Editing a nanobody against calpain-13

A cysteine, with a tryptophan right beside it, marks the active-site cleft of our target, the protease region of calpain-13 (UniProt Q6MZZ7). The binder is a 126-residue nanobody, and the edits fall in its three binding loops, CDR1, CDR2 and CDR3. Every structure and binding effect here is computed, and none is measured.

Target sequence: TFKDETFPAADSSIGQKLLQEKRLSNVIWKRPQDLPGGPPHFILDDISRFDIQQGGAADCWFLAALGSLTQNPQYRQKILMVQSFSHQYAGIFRFRFWQCGQWVEVVIDDRLPVQGDKCLFVRPRHQNQEFWPCLLEKAYAKLLGSYSDLHYGFLEDALVDLTGGVITNIHLHSSPVDLVKAVKTATKAGSLITCATPSGPTDTAQAMENGLVSLHAYTVTGAEQIQYRRGWEEIISLWNPWGWGEAEWRGRWSDGSQEWEETCDPRKSQLHKKREDGEFWMSCQDFQQKFIAMFICSEI

Starting nanobody: QVQLVESGGGLVQPGGSLRLSCAASGFTFSDYRSYTLGWFRQAPGQGLEAVAAISGSGGRTYYADSVKGRFTISRDNSKNTLYLQMNSLRAEDTAVYYCAAHLGYGSYYTSAYDYWGQGTLVTVSS

A model of the two together, with the target as the first chain:
């Protein structure tokens, strides 16, 4: 099976920043077939943002952009080529990124850094043994130099590296914006939409009492006007690349909130799906107060 | 009203050093939730080039390849001031240098920055 000499299964590929910060020693590298949980898959069923689960690198900026990309079939196809752990398998996987005005192919072996029997960084969804997100993260780490170079990067860079597109930055505190119109227009155009919270009291991403994560990037997945009492409210849906329900918004329009019980909007069951998968709704008013920026990446 | 004012520019010989400062008013850097800050430059007849950026917390930095190892960006949130230490200066570093501020997650793109200073001229000449 292939062994990549330019991005080896070694500490140099992780980088000193993460090795020291996370106090990592004796990191083992394994191919997916050597991990517990049964036969590995590159893609199982369809590609979904819910296949992504952030691990030990602070790369939410990349994973939030990737979450939005999964909704665009053409970018999905360009980034995620048809590959498998069975047909013509040689331990080699390929991905494409936009670099310096052109699409560049990045080739990796499938040795992933693990601690115990768990992937150290992006993890496959518990029951599926689906490894495209783990391998794509490794390829991006190789492109940037190491897994340490993923640690607290820039969201706009990820959006451009995945699309070659143009960024519109909407500053949520500094100007009025019709969020529902902006999100619906961008979605119809196939644009990628992400957003970010400000930093908290530390320089690390941390879950807050309201369920949001500080210094963190989210995927914007939709926006709607919804009937509520004798009027309308504007709501926006977001996806947290942590992939866990425990870090979901707990305020108005959150899962299980009073607002969902009280709305008479006929689309209630279509919009409100109670799952602990990192996706949630919040009012646009709360969004503008709690988030600092929304980024729309559009095709040239 | 947000204002950014650069200082510290001037004439310097190749191999020399300069320290640029950017004083901010109308907002505070000590609000750990606020701004990614950056330095940009424009040489005569050229487009605007990103030089360096630093995150709101100060924990993350970016440098253009042309300045890596020679320039250091820093911020002093207590003084509401951004700095660019420029060492080993070269003739090609001659430009007007701009301080800029961006709300939110980090960025290297000029279109992401909302607030700009008026610039300070740096001339590197033998």
């Amino acid at each position: 099976t292939f062994k990549d000499e330019t991005f080896p299964a070694a500490d140099s590929s992780i980088g000193q920043k993460l090795l020291q910060e996370k106090r990592l020693s004796n990191v083992i590298w394994k191919r997916p077939q050597d991990l517990p949980g049964g036969p590995p898959h590159f893609i199982l069923d369809d590609i979904s943002r819910f296949d992504i689960q952030q691990g030990g690198a602070a790369d939410c900026w990349f994973l939030a952009a990737l979450g939005s990309l999964t909704q665009n079939p053409q970018y999905r196809q360009k980034i995620l080529m048809v590959q498998s752990f069975s047909h013509q398998y040689a331990g080699i996987f390929r991905f494409r990124f936009w670099q310096c005005g052109q699409w560049v192919e990045v080739v990796i072996d499938d040795r992933l850094p693990v601690q115990g029997d768990k992937c150290l960084f992006v993890r496959p969804r518990h029951q599926n043994q689906e490894f495209w997100p783990c391998l794509l993260e490794k390829a991006y780490a190789k492109l940037l130099g190491s897994y340490s170079d993923l640690h607290y990067g820039f969201l706009e860079d990820a959006l451009v590296d995945l699309t070659g597109g143009v960024i519109t930055n909407i500053h949520l505190h500094s100007s009025p914006v019709d969020l529902v119109k902006a999100v619906k227009t961008a979605t119809k155009a196939g644009s990628l939409i992400t957003c970010a919270t400000p930093s908290g009291p530390t320089d690390t991403a941390q879950a807050m009492e309201n369920g949001l994560v500080s210094l963190h990037a989210y995927t914007v997945t939709g926006a709607e006007q919804i009937q509520y009492r004798r009027g309308w409210e504007e709501i926006i849906s977001l996806w947290n690349p942590w992939g866990w329900g425990e870090a979901e918004w707990r305020g108005r329009w959150s899962d299980g909130s009073q607002e969902w019980e009280e709305t008479c909007d006929p689309r209630k069951s279509q919009l409100h799906k109670k799952r602990e998968d990192g996706e949630f709704w919040m009012s646009c008013q709360d969004f503008q107060q709690k988030f600092i920026a929304m980024f729309i990446c559009s095709e040239i | 009203q947000v204002q950014l004012v650069e200082s510290g520019g001037g004439l310097v010989q190749p191999g020399g050093s300069l320290r640029l400062s950017c004083a901010a008013s109308g907002f505070t850097f000590s609000d750990y939730r606020s701004y990614t800050l950056g330095w940009f430059r424009q040489a005569p007849g050229q487009g605007l080039e990103a030089v360096a950026a630093i995150s709101g917390s100060g924990g993350r930095t970016y440098y253009a390849d042309s300045v890596k190892g020679r320039f250091t960006i820093s911020r002093d949130n207590s003084k509401n001031t951004l700095y660019l230490q420029m060492n080993s200066l070269r003739a090609e570093d001659t430009a007007v240098y701009y301080c800029a501020a961006h709300l939110g997650y980090g960025s290297y793109y000029t279109s992401a920055y909302d607030y700009w200073g008026q610039g300070t001229l740096v001339t590197v000449s033998s």

Residues are numbered sequentially along each chain, with no antibody scheme. Each mutant is made from the best design so far, called the baseline, and compared with it.

The first mutant, Arg33Trp/Tyr62Ile/Tyr109Arg, changes one residue in each loop. The starting nanobody has no reliable placement on the target, so the old residues have no contacts to report. With these edits in place, the binder plausibly binds just as poorly. Its placement stays uncertain too.

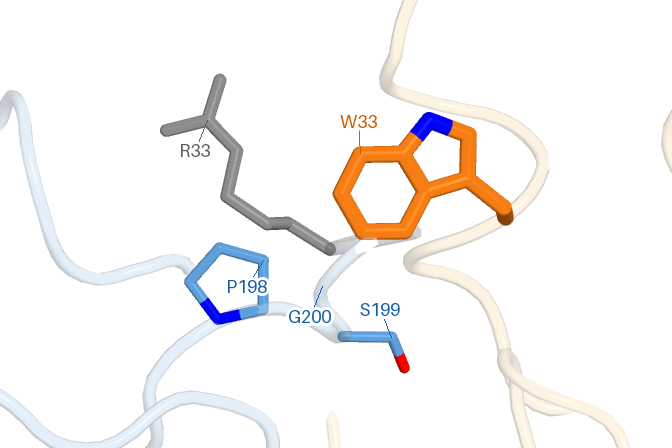
Arg33Trp near target Pro198, Ser199 and Gly200, with the old side chain gray, the new one orange and target residues blue. Here and below, any dashes link polar atoms that lie close in one sampled model; a bond that most other predictions lack is treated as absent in the text.

Thr36Ala/Gly56Trp trims a CDR1 side chain and adds a large ring to CDR2. Carrying these edits, the nanobody is predicted to be no different from the baseline. It still has no settled position.

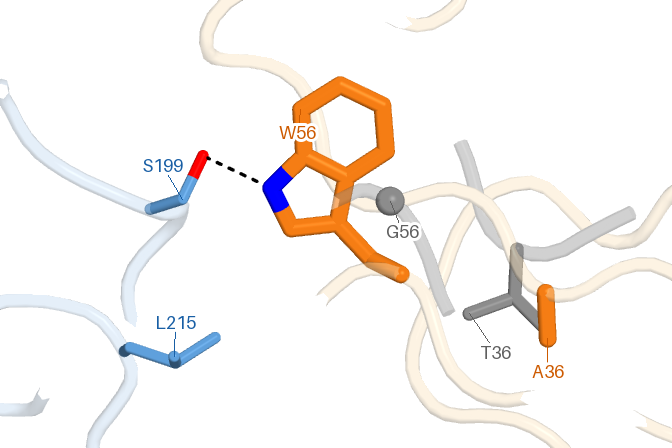
Gly56Trp and Thr36Ala, with target Ser199 and Leu215.

Thr36Ala/Tyr105Trp pairs the same trim with a larger aromatic in CDR3. The edits give a computed affinity that is equally poor, again without trustworthy contacts.

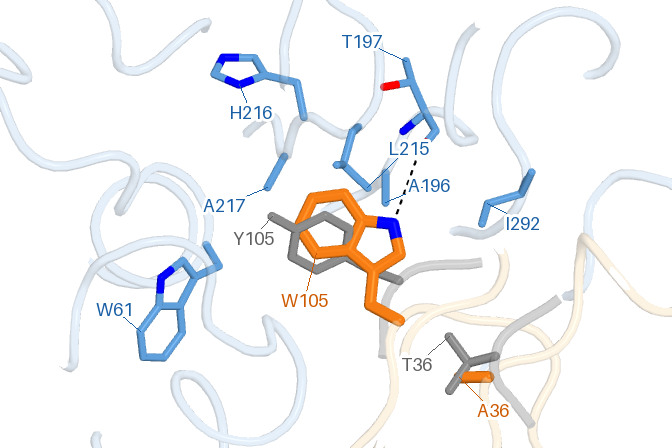
Tyr105Trp and Thr36Ala, with target residues including Trp61, Leu215 and His216.

Ser34Thr/Thr36Ala/Ser55Thr makes small changes in CDR1 and CDR2. With these in place, the binder is expected to bind no better or worse, and where it sits remains unresolved.

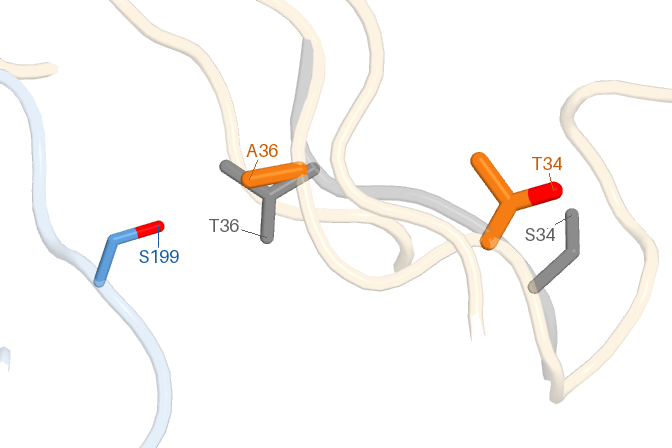
Ser34Thr and Thr36Ala, with target Ser199.

Arg60Ile/Tyr105His/Gly106Ile removes a CDR2 charge and alters the middle of CDR3. This mutant is predicted to be as poor a binder as the baseline. There is no dependable interface to interpret, and the starting sequence remains the baseline.

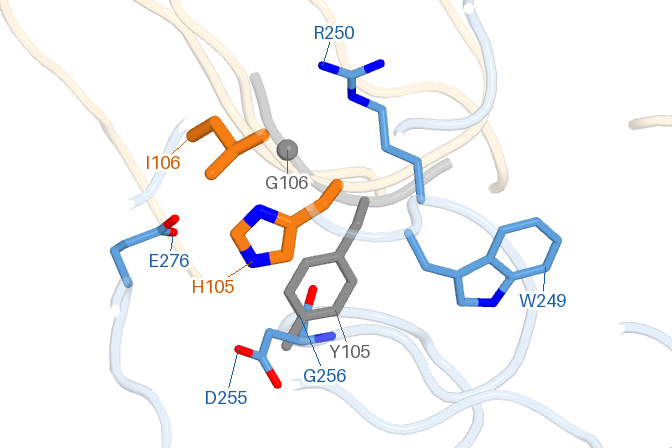
Tyr105His and Gly106Ile, with target residues including Trp249, Arg250 and Asp255.

Leu103Pro/Ser111Glu/Ala112Leu changes three CDR3 residues, none with a known partner on the target. Together, the edits give a predicted affinity that is greatly improved, and the nanobody now takes a definite position. Its Pro103 makes a backbone-to-backbone hydrogen bond with target Ser199 and rests against target Ile292. Its Leu112 lies on a strand surface formed by target Asn169, His171, Ala293 and Phe295, while its Glu111 only grazes Asn169 and His171 on that surface. Proline may stiffen the loop in a useful shape, and leucine may cover surface that alanine cannot reach, but the credit cannot be divided. All three edits enter the baseline.

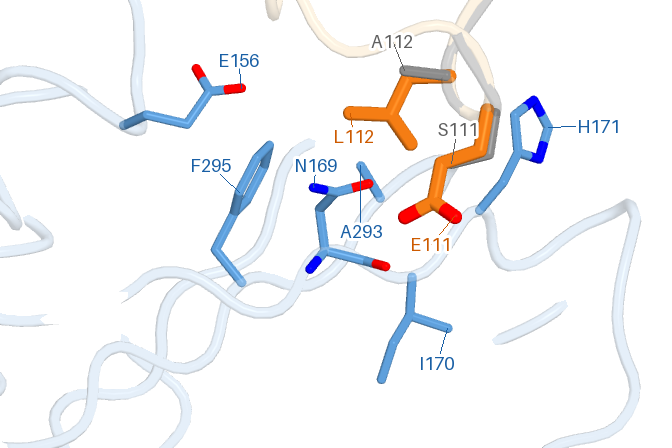
Ala112Leu and Ser111Glu, with target residues including Asn169, His171, Ala293 and Phe295.

Leu112Phe puts a ring in place of the leucine on that strand surface. With it, the binder is expected to bind about the same. Phenylalanine keeps leucine's partners and also reaches target Ile170. The patch seems to have room for more bulk without rewarding it, so leucine stays.

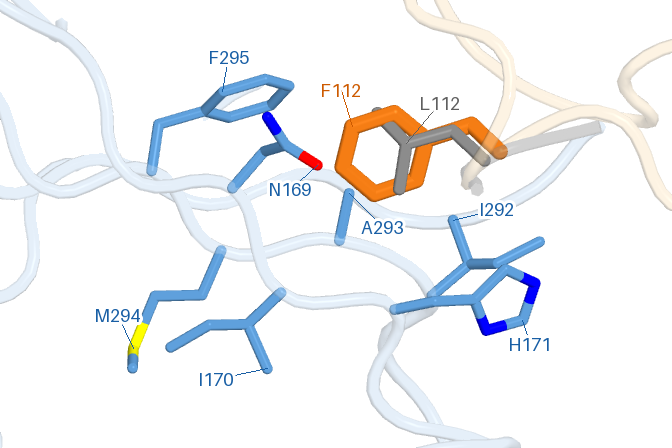
Leu112Phe, with target residues including Asn169, Ile170, His171 and Phe295.

Next is Phe29Ser/Asp31Thr/Gly58Tyr. In the binder's CDR1, Phe29 brushes target Gly200 and Pro201, and Asp31 leans on target Thr202, close to the like charge of target Asp203. Gly58, in CDR2, has no steady partner. Carrying these edits, the nanobody is predicted to be a weaker binder than the baseline. Its Tyr58 lies against target Gly15, Lys17 and Ser148 and hydrogen bonds to the target backbone at Gln16 and Lys17. But its Ser29 only skims target Asp203, its Thr31 loses contact, and CDR3 gives up both Pro103's contact with target Ile292 and Gly104's hydrogen bond to target Ser199. These losses may outweigh the gains, and the edits are dropped.

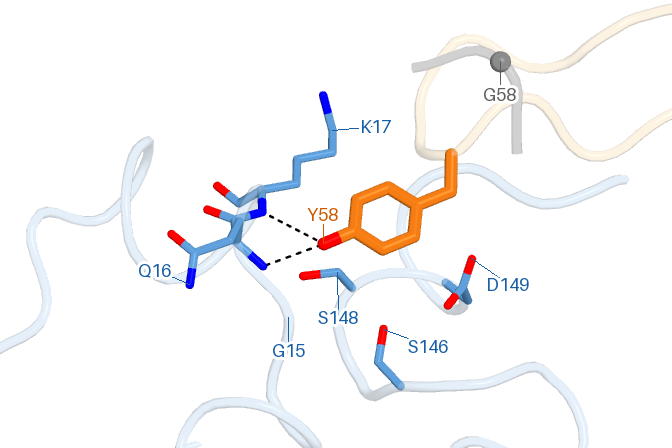
Gly58Tyr, with target residues including Gly15, Gln16, Lys17 and Ser148.

Asp31Arg reverses the charge of the binder residue beside target Thr202 and Asp203. The edit leaves the modelled affinity roughly conserved. Arginine forms no salt bridge and merely brushes target Ser199, Gly200 and Pro201. Binder Ser30 gains a hydrogen bond to the backbone of target Pro201, while binder Gly104 loses its bond to target Ser199. The trade may simply be even, and aspartate stays.

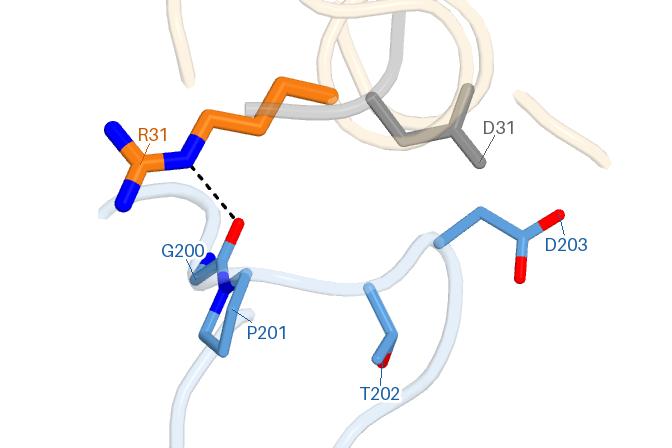
Asp31Arg beside target Gly200, Pro201, Thr202 and Asp203.

Phe29Thr/Asp31Thr/Tyr32Phe changes the same two CDR1 residues along target Gly200 to Thr202, plus a tyrosine with no steady contact. With these edits, the binder is predicted to bind worse. Its Thr29 and Phe32 have no lasting partners, and its Thr31 just reaches target Pro201. A looser hold on this target loop could be the cause, though no single edit can be blamed. The baseline stands.

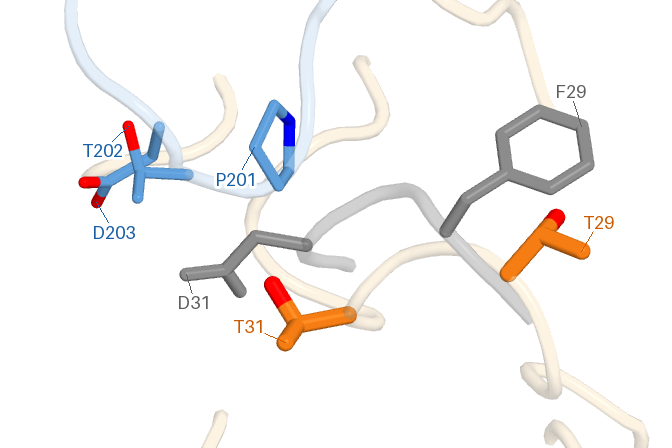
Asp31Thr and Phe29Thr, with target Pro201, Thr202 and Asp203.

Leu112Met returns to the CDR3 leucine that covers target Asn169, His171, Ala293 and Phe295. Carrying methionine, the nanobody is predicted to be a stronger binder, and it becomes the baseline. The side chain picks up target Ile170 and lets go of target Phe295. Reaching Ile170 is unlikely to be the whole explanation, because phenylalanine does so without benefit. More likely, a flexible, unbranched chain follows this surface better than a fork or a rigid ring.

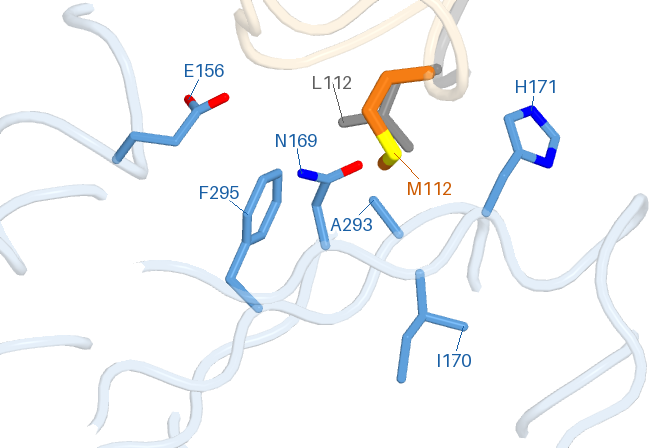
Leu112Met, with target residues including Asn169, Ile170, His171 and Ala293.

Asp31Thr/Leu37Met/Met112Leu combines two CDR1 edits with a return to leucine on the strand patch. In the current baseline, binder Asp31 sits against target Thr202 and Asp203 and hydrogen bonds to the target backbone at Gly200 and Asp203, while binder Leu37 has no steady contact. The edits give a predicted affinity that is severely compromised. Binder Thr31 only grazes target Pro201, Leu112 trades target Ile170 for Phe295, and Ser30 and Ser34 lose their packing against the target. CDR1 appears to loosen as a whole, and nothing is kept.

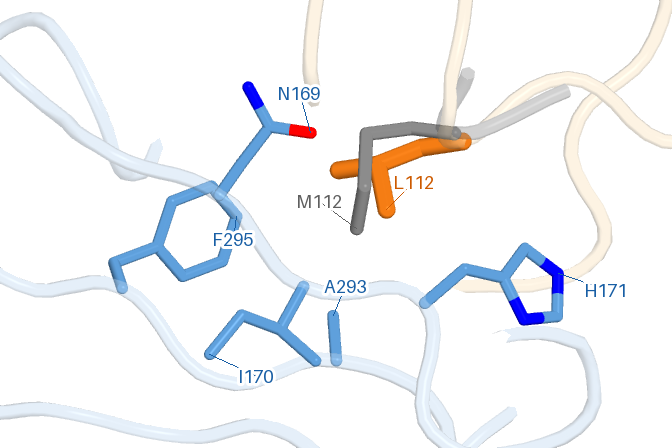
Met112Leu, with target Asn169, Ile170, His171, Ala293 and Phe295.

Ser34Arg replaces a small CDR1 residue that hydrogen bonds to target Ser199 and nestles against target Asp203 and Leu215. With arginine in place, the binder is expected to bind worse. The new residue meets target Tyr152 and Asp203, hydrogen bonding to the latter's backbone, but the nanobody shifts. Binder Tyr35 and Thr36 gain contacts while binder Ser30 and Asp31 lose some. Arginine is probably too long for the space that serine fills, so serine stays.

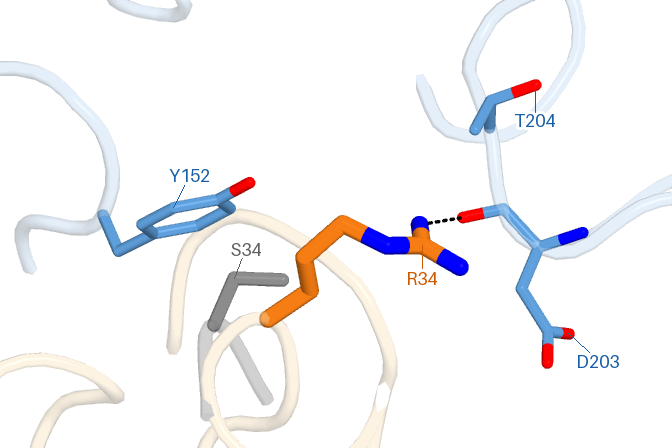
Ser34Arg, with target Tyr152, Asp203 and Thr204.

Asp31Thr/Met112Leu again replaces the aspartate on the target loop and the methionine on the strands, this time leaving binder Leu37 alone. The mutant is predicted to be a weaker binder than the baseline and is set aside. Its Thr31 still touches target Thr202 and Asp203 but lacks aspartate's hydrogen bonds, and its Leu112 misses target Ile170. Losing methionine could be enough to explain the decline. The earlier mutant that also carries Leu37Met fares far worse, which suggests that Leu37Met does harm of its own, perhaps by disturbing the support beneath CDR1.

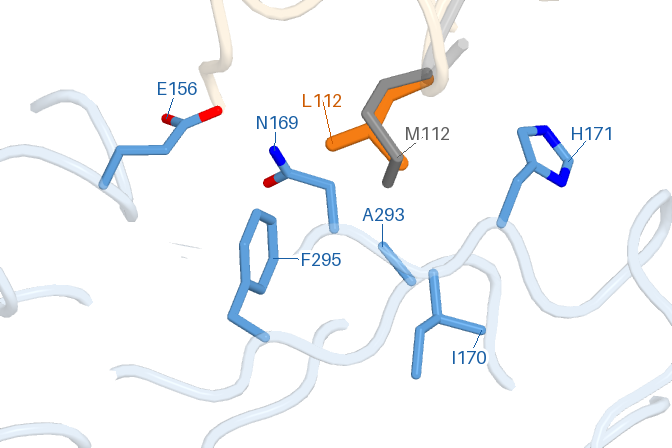
Met112Leu, with target residues including Glu156, Ile170, His171 and Phe295.

Phe29Thr/Asp31Thr/Gly56Asn/Ser57His edits the CDR1 pair along target Gly200 to Asp203 and two CDR2 residues. Binder Gly56 has no steady partner, while binder Ser57 touches target Tyr152 and hydrogen bonds with target Lys17 and the backbone of target Asp203. The edits give a computed affinity that is improved, and all four are kept. Binder Asn56 and His57 both press against target Tyr152. The histidine also hydrogen bonds to that tyrosine and lies against target Asp203, keeping the backbone bond there, though the Lys17 bond is gone. Binder Ser55 gains target Gly153, and binder Ser107 gains target Phe295. In CDR1, Thr29 is out of contact and Thr31 nearly so. Both threonines also appear in a weaker mutant, so the CDR2 pair is the likelier source of the gain, although it is never tested alone.

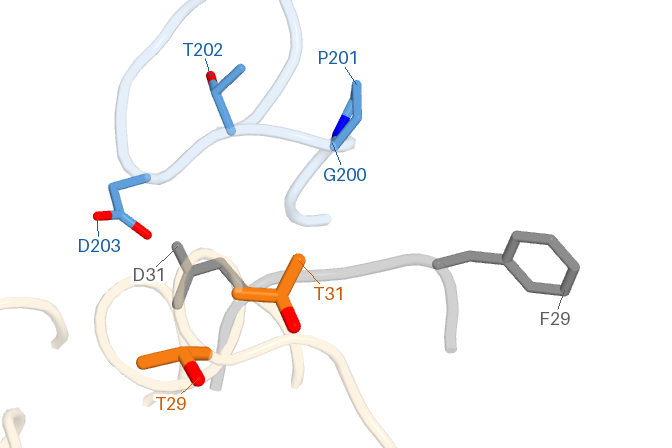
Asp31Thr and Phe29Thr, with target Gly200, Pro201, Thr202 and Asp203.

This mutant is the best design overall, with a confidently modelled interface and far better predicted binding than the start. It carries Phe29Thr/Asp31Thr/Gly56Asn/Ser57His/Leu103Pro/Ser111Glu/Ala112Met.

Final nanobody: QVQLVESGGGLVQPGGSLRLSCAASGFTTSTYRSYTLGWFRQAPGQGLEAVAAISNHGGRTYYADSVKGRFTISRDNSKNTLYLQMNSLRAEDTAVYYCAAHPGYGSYYTEMYDYWGQGTLVTVSS

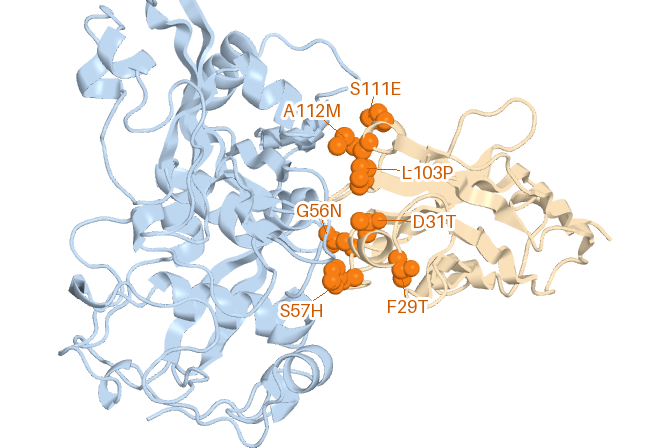
The final complex, with the target pale blue, the binder pale orange and side chains that differ from the start as orange spheres.

Against this target, the predictions favor a CDR3 that spans the cleft and the neighboring strands. That means proline at binder position 103, against target Ser199 and Ile292, and a flexible hydrophobic side chain at 112, where methionine outdoes leucine and phenylalanine only matches leucine. Between them, the binder's original Tyr105 lies against target Cys60, Trp61 and His216, and its Tyr108 hydrogen bonds with target Glu156 and Asp157. In CDR2, the favored design offers polar residues at 56 and 57 that can also pack against target Tyr152, while its Arg60 covers target Trp61 and Phe154.

In CDR1, where binder Arg33 forms a salt bridge with target Asp203, the predictions favor keeping a small serine at 34 and leucine at 37. They argue against a long side chain at 34, against loosening CDR1 without a gain elsewhere, and against assuming that another arginine will help just because a target aspartate is nearby.